# Design review: a minibinder against a YhcH/YjgK/YiaL family protein

Target, a YhcH/YjgK/YiaL family protein from Enterobacterales: MITGHIDHLAQAGLAQPLYDAIVQALAHNPAQKAPDSYTLDGERLFMNVMTLTTQPPDEKKAELHRAYIDIQLLLEGQETIHYGVAESARELEEWHPEQDYQLCRAIHNPQTLHLEAGMFAIFMPGEPHKPGCHDTLRSPLKKVVIKLHREALFPVC

Starting binder, 84 residues: DEAARAYRNSPAGRAMRRLLERLAREGADPETIGEVRERAIRLLAEAAGRPLSPEEERALERVGEYVETRDPKILRELIEYLNR

Structure prediction before any mutation:
Amino acid sequence: MITGHIDHLAQAGLAQPLYDAIVQALAHNPAQKAPDSYTLDGERLFMNVMTLTTQPPDEKKAELHRAYIDIQLLLEGQETIHYGVAESARELEEWHPEQDYQLCRAIHNPQTLHLEAGMFAIFMPGEPHKPGCHDTLRSPLKKVVIKLHREALFPVC
Amino acid sequence: DEAARAYRNSPAGRAMRRLLERLAREGADPETIGEVRERAIRLLAEAAGRPLSPEEERALERVGEYVETRDPKILRELIEYLNR
Repeated sequence: MITGHIDHLAQAGLAQPLYDAIVQALAHNPAQKAPDSYTLDGERLFMNVMTLTTQPPDEKKAELHRAYIDIQLLLEGQETIHYGVAESARELEEWHPEQDYQLCRAIHNPQTLHLEAGMFAIFMPGEPHKPGCHDTLRSPLKKVVIKLHREALFPVC
Repeated sequence: DEAARAYRNSPAGRAMRRLLERLAREGADPETIGEVRERAIRLLAEAAGRPLSPEEERALERVGEYVETRDPKILRELIEYLNR
């Protein structure tokens, strides 16, 4: 997991494919786009613009991915994300290959991240995360979830 | 019928299914789900190069009902319709 702010993107020390994915997404002005899925580079890079109302953490399940790196960039509002390191997912549910996700009902030694507009969080394949949470009150948010195929960072030999 | 199957298997159709699944998992508002489902129905007709069918017009009416009532049964019906 890596976190930072787009105003200081170079200071996050990102590997070039991660930096380029965020720059490409920002060039499409996701803050001005309607909720939809937008292709940036075939199936290697796409982004989902979303609006939602945050929920208590106990009303949600965590998720993890296998094929895509998950870059969550908050555009408006506030978001709390509970997450864990690789292999910390517990009580795993069915794997969904067509949508590249698996749910889990618990995270071992969970960590908490508080996002404000302009902040991002990057979750690698196998890192469980529970986004869309609040601390106190349900509130609206807008975010873009940038999906980068793992081969951009972890090529198969 | 053939148009629906072709759309679902296209890159655009797969992206739309991924988005709808993510919206459901994250508890998106019915208005947002309704907007995306309406777009999915209209894109199907556009890809087929034809006006909305009577079934597609009925599905749009059910989307409006879902947004108004927030009834999860209506959402489940819409999911089954698009997966045919």

The site spans several target strands, their neighbouring loops and the helical residues Glu98 and Gln99. The binder meets it mainly through helix 2, where Leu19 rests against target Asp36, Ser37 and Asn48, and Leu23 against Met50. Binder Arg14 and Arg22 form salt bridges to target Glu43 and Glu63, respectively. From helix 3, Thr32 and Val36 cover target Pro35.

All structures and binding changes here are computed rather than measured. Each variant is built on the best design so far, called the baseline, and compared with it.

## Glu21→Arg

In binder helix 2, Glu21 lies against target Gln99 and hydrogen-bonds to Tyr101. Arginine here is expected to reduce affinity. No reliable binding pose emerges, but the replacement reverses the charge and removes a hydrogen-bond acceptor, which may cost the link to Tyr101.

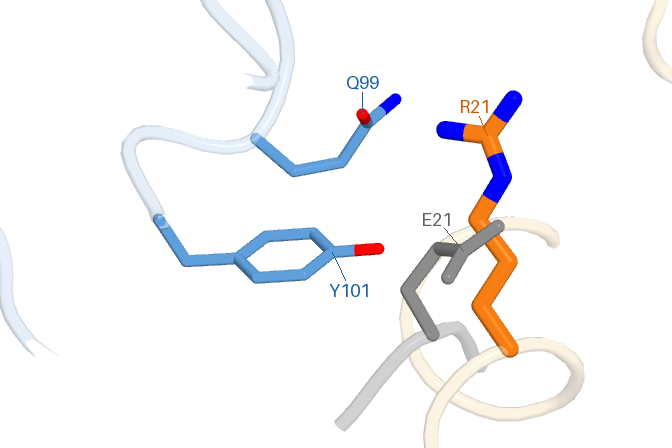
Glu21→Arg overlaid on the baseline pose, with the old side chain gray, the new one orange, and target Gln99 and Tyr101 blue. These views use one predicted model apiece and draw its polar contacts as dashes; the text follows the consensus of the predictions, so the two can differ.

## Arg18→Met

Binder Arg18, also in helix 2, hydrogen-bonds to the backbone of target Glu98 and touches Gln99. Predicted affinity falls with methionine. The variant's placement is uncertain, though a thioether cannot donate the hydrogen bond that arginine supplies.

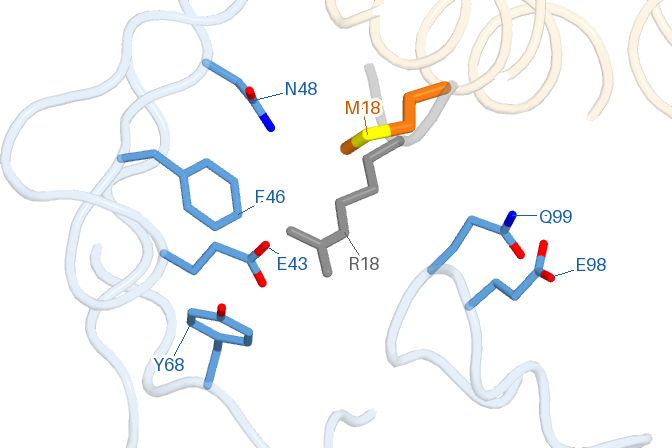
Arg18→Met on the baseline pose, near target Phe46, Glu98 and Gln99.

## Glu26→Asn

Late in helix 2, binder Glu26 touches target Met50 and Leu52 and pairs with Lys143, while lying near the acidic Glu63 and Glu79. Asparagine is expected to reduce affinity, and its contacts are unresolved. Losing the salt bridge may outweigh any relief from repulsion.

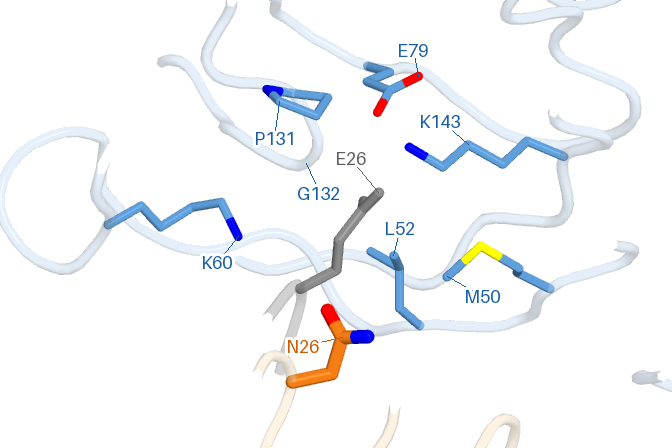
Glu26→Asn on the baseline pose, beside target Met50, Leu52 and Lys143.

## Arg17→Phe and Arg39→Tyr

Binder Arg17 in helix 2 pairs with target Glu98, and Arg39 in helix 3 with target Asp36. Together, the aromatic replacements are expected to reduce affinity, so the starting design remains the baseline. No dependable pose results. Removing the positive charges is a plausible cause, but neither replacement can be singled out.

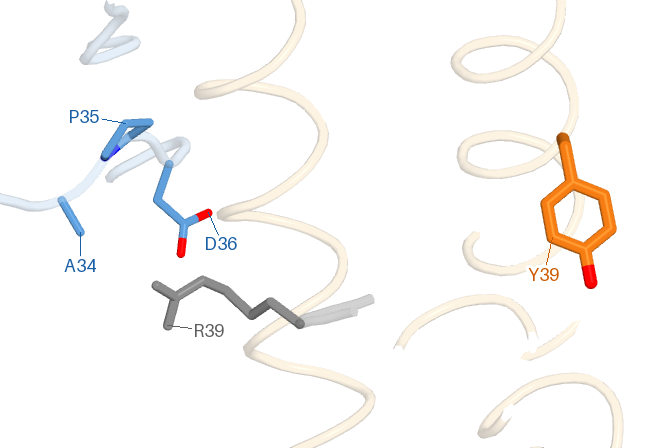
Arg39→Tyr on the baseline pose, with target Ala34, Pro35 and Asp36.

## Met16→Arg

Met16, in binder helix 2, only grazes target Asp36. Arginine is expected to enhance affinity greatly, and this variant becomes the baseline.

Arg16 forms a salt bridge with Asp36, and turning a marginal contact into a charge pair probably drives the gain. Elsewhere, binder Pro11 now meets target Glu43, and binder Leu19 reaches Met50. Binder Glu26 leaves Met50 and pairs with target Lys60, while binder Arg22 loses target Asp70 and Val145.

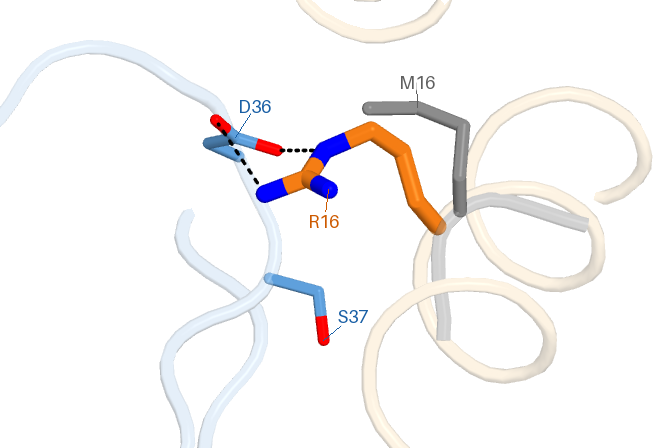
Met16→Arg beside target Asp36 and Ser37.

## Pro11→Phe and Thr69→Ser

Binder Pro11, early in helix 2, rests on target Glu43, whereas Thr69 in helix 4 has no lasting target contact. The pair is expected to reduce affinity sharply. The binder cannot be placed reliably, and this variant alone does not separate the two effects.

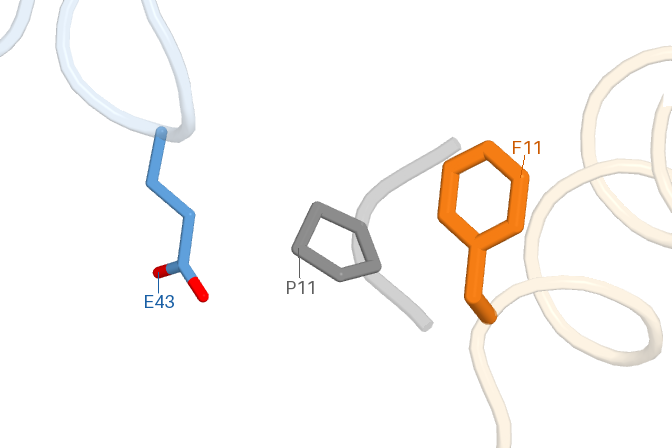
Pro11→Phe on the baseline pose, next to target Glu43.

## Arg18→Lys and Arg39→Ile

Binder Arg18 engages target Gln99 and the Glu98 backbone. Binder Arg39 pairs with target Asp36 and hydrogen-bonds to the Pro35 backbone. A large loss of affinity is expected from replacing both. The geometry is uncertain, but lysine has less reach than arginine and isoleucine has no polar group, so either could contribute.

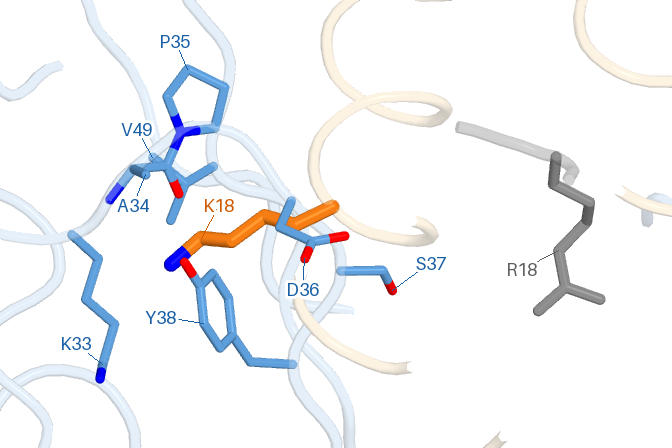
Arg18→Lys on the baseline pose, with target residues including Pro35, Asp36 and Ser37.

## Glu26→His

In this baseline, binder Glu26 touches target Leu52 and forms a salt bridge with Lys60. Histidine is expected to reduce affinity greatly. No clear pose is found, though the result fits a need for negative charge here, as the asparagine result does.

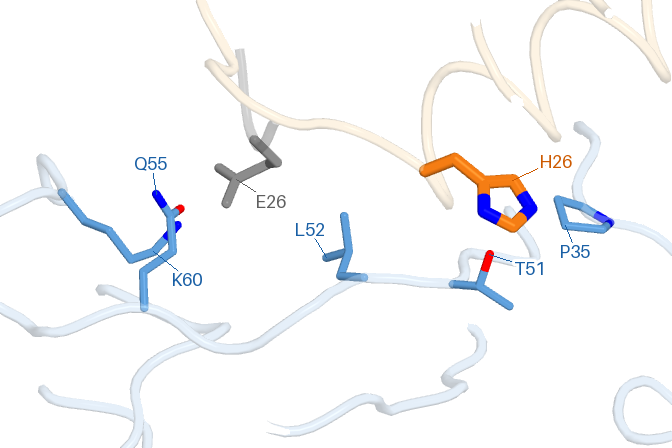
Glu26→His on the baseline pose, near target Leu52, Gln55 and Lys60.

## Arg25→Phe

Binder Arg25, in helix 2, lies against target Tyr101. Predicted affinity drops steeply with phenylalanine. There are no trustworthy contacts to explain this, although a wholly nonpolar ring may suit the charged surroundings poorly.

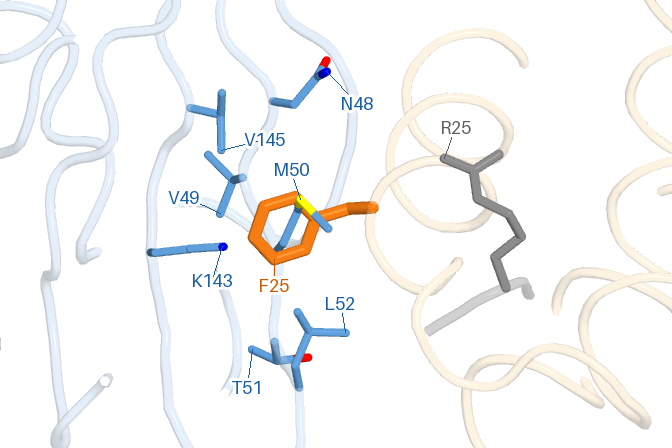
Arg25→Phe on the baseline pose, with target Met50, Leu52 and Lys143.

## Pro11→Phe

Binder Pro11, which touches target Glu43, is now replaced on its own. The variant is expected to reduce affinity greatly and has no well-defined pose. Phenylalanine therefore suffices for a large predicted loss in this background, without Thr69→Ser. Proline may help set the local backbone shape.

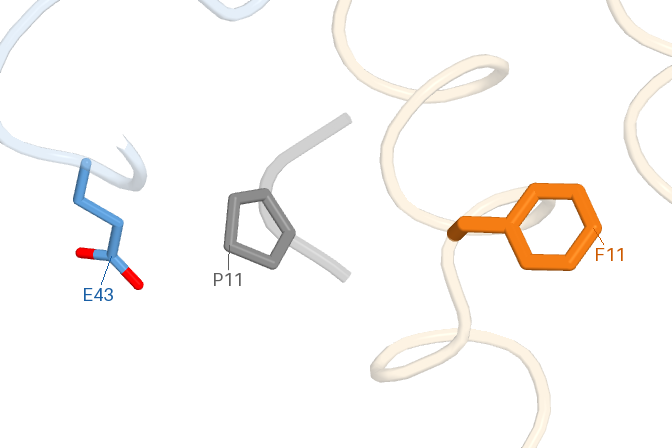
Pro11→Phe alone on the baseline pose, beside target Glu43.

## Glu26→Val

Valine takes the place of binder Glu26, the partner of target Leu52 and Lys60. Much weaker binding is expected, so the baseline still carries only Met16→Arg. The new contacts are unknown. Asparagine, histidine and valine differ in shape but all lack the carboxylate, suggesting that charge matters here.

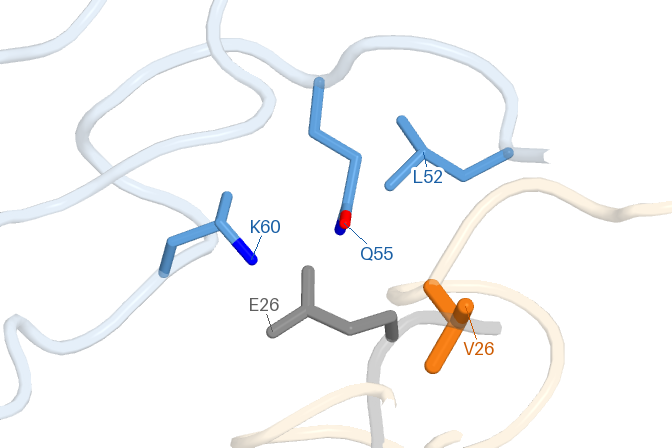
Glu26→Val with target Leu52, Gln55 and Lys60.

## Pro11→Phe and Arg37→Leu

Binder Pro11 contacts target Glu43, while Arg37 in helix 3 has no persistent partner on the target. This combination is expected to enhance affinity greatly, and both replacements enter the baseline.

Phe11 lies against target Glu43 and Phe46, adding an aromatic contact, while Leu37 stays off the interface. Since Phe11 alone fares badly on the same baseline, Arg37→Leu makes the difference, perhaps by altering helix packing so that the ring can settle. Target contacts do not reveal the mechanism, and Leu37 is untested alone.

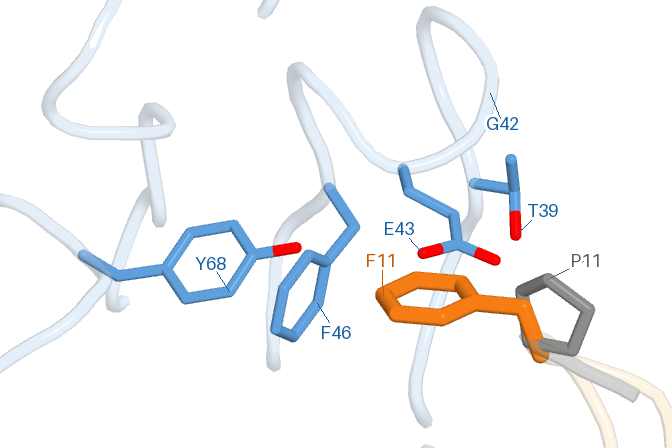
Pro11→Phe among target Glu43, Phe46 and Tyr68.

## Leu44→Ile

Leu44, in binder helix 3, makes no sustained target contact. Affinity is expected to stay about the same with isoleucine, and the baseline stands. Ile44 also stays clear of the target, and its similar size and hydrophobicity probably make it tolerable.

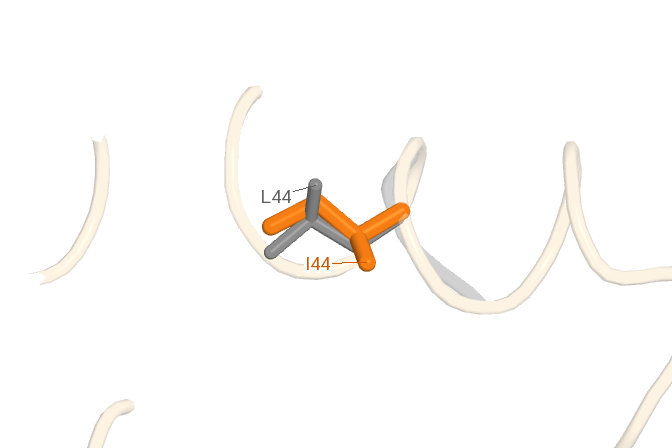
Leu44→Ile, with no target residue close enough to draw.

## Thr69→Ser

Binder Thr69 sits outside the interface in helix 4. Serine leaves predicted affinity essentially unchanged and is not kept. Ser69 finds no target partner. Binder Ala15 gains contact with target Phe46, and binder Arg16 hydrogen-bonds to the target Ser37 backbone, so added contacts need not bring a predicted benefit.

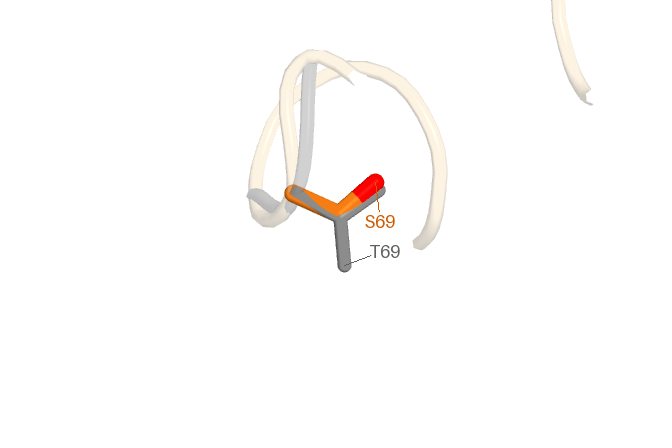
Thr69→Ser, with no target residue within drawing range.

## Arg16→Lys and Arg25→Tyr

Binder Arg16 pairs with target Asp36, and binder Arg25 leans on target Tyr101. Little change in affinity is expected from the pair, and neither is carried forward.

Lys16 keeps the salt bridge, and Tyr25 hydrogen-bonds to the target Lys61 backbone, which a phenylalanine side chain cannot do. Binder Phe11 gains target Tyr68, binder Arg18 gains Tyr101 but loses its Glu98 bond, and binder Val36 leaves Pro35. These changes may offset one another.

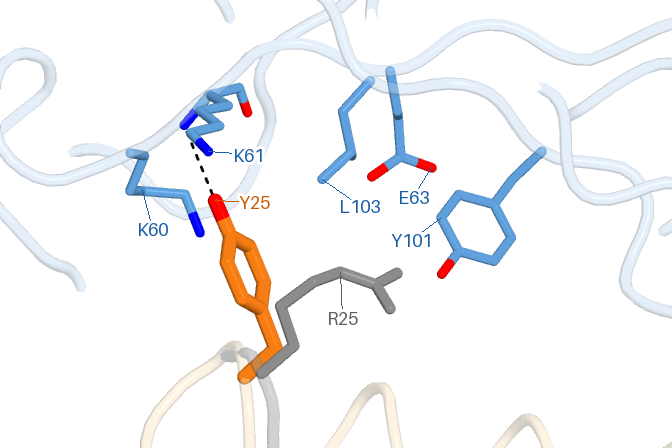
Arg25→Tyr near target Lys61, Glu63 and Tyr101.

## Arg16→His

Histidine replaces binder Arg16, the salt-bridge partner of target Asp36. It is expected to reduce affinity substantially. His16 hydrogen-bonds to Asp36, but the salt bridge is gone. Histidine is shorter and mostly neutral, so this position appears to need a long, positive side chain.

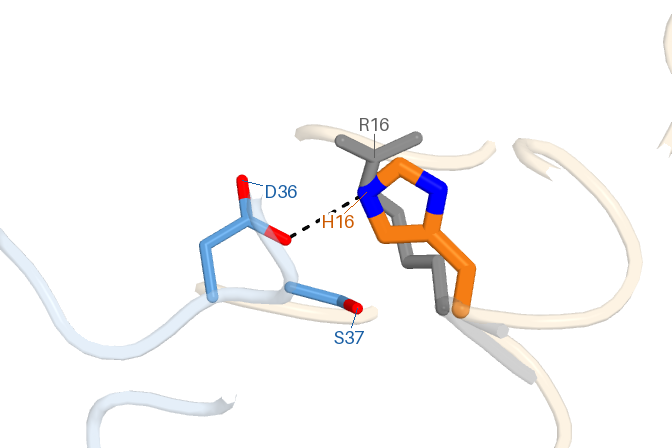
Arg16→His beside target Asp36 and Ser37.

## Phe11→Glu

Binder Phe11 sits against target Glu43 and Phe46. With glutamate, affinity is expected to fall. Glu11 still touches Glu43 but loses Phe46, and binder Arg18 loses its bond to the target Glu98 backbone. Like-charge repulsion and lost aromatic packing are the likely causes.

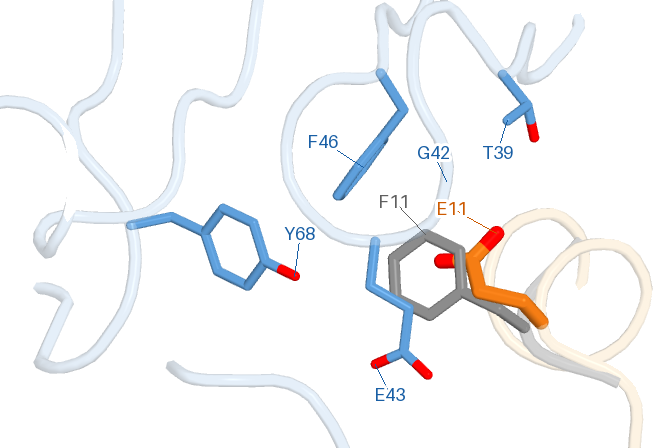
Phe11→Glu among target Glu43, Phe46 and Tyr68.

## Gly13→Ala

Gly13 lies within binder helix 2 and has no regular target contact. Alanine is expected to enhance affinity and joins the baseline. Ala13 does not engage the target either, but binder Ala15 now touches target Phe46. That contact also appears with Thr69→Ser, without benefit, so alanine's stronger preference for helices is the likelier explanation.

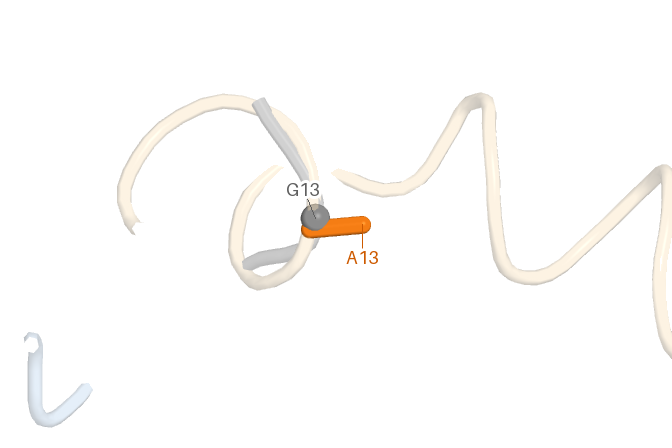
Gly13→Ala, with no target residue near enough to show.

## The resulting design

The best design carries Pro11→Phe, Gly13→Ala, Met16→Arg and Arg37→Leu. Its interface is modelled with confidence, and its predicted affinity is far above that of the start.

Final binder: DEAARAYRNSFAARARRRLLERLAREGADPETIGEVLERAIRLLAEAAGRPLSPEEERALERVGEYVETRDPKILRELIEYLNR

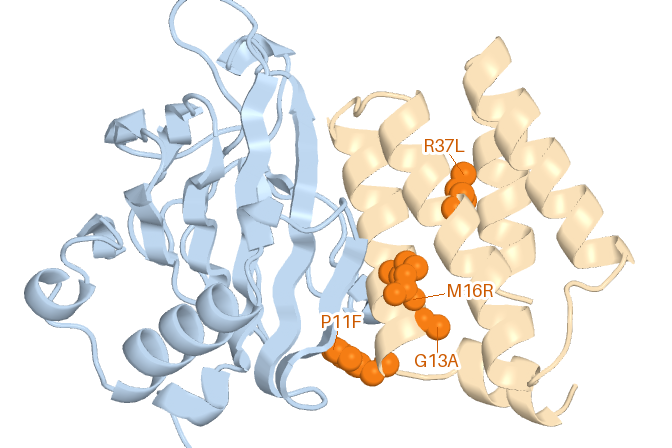
The whole final complex, with the target pale blue, the binder pale orange and side chains that differ from the start as orange spheres.

## What this target wants

The predictions favor a helix that combines nonpolar packing with well-placed charges. Binder Leu19 and Leu23 cover target Met50, Phe11 and Ala15 meet target Phe46, and Thr32 and Val36 rest on target Pro35. Of these positions, only 11 is varied, and its phenylalanine is favored only alongside Leu37. Away from the target, helix-forming alanine is preferred to glycine at position 13.

The clearest charge preferences are a long, positive side chain at binder position 16, facing target Asp36, and glutamate at 26, facing Lys60. Arginine is best supported at 16, while lysine is tolerated in combination with Tyr25. The predictions also favor keeping binder Arg18 and Glu21, although Glu21 has no lasting contact in the final complex. Evidence for Arg17 and Arg39 comes only from paired replacements, and the salt bridges of Arg14 and Arg22 are untested.

The binder choices to avoid, by these predictions, are neutral residues at 16 or 26, an acid at 11, methionine at 18, arginine at 21, phenylalanine at 25, and Phe11 without Leu37.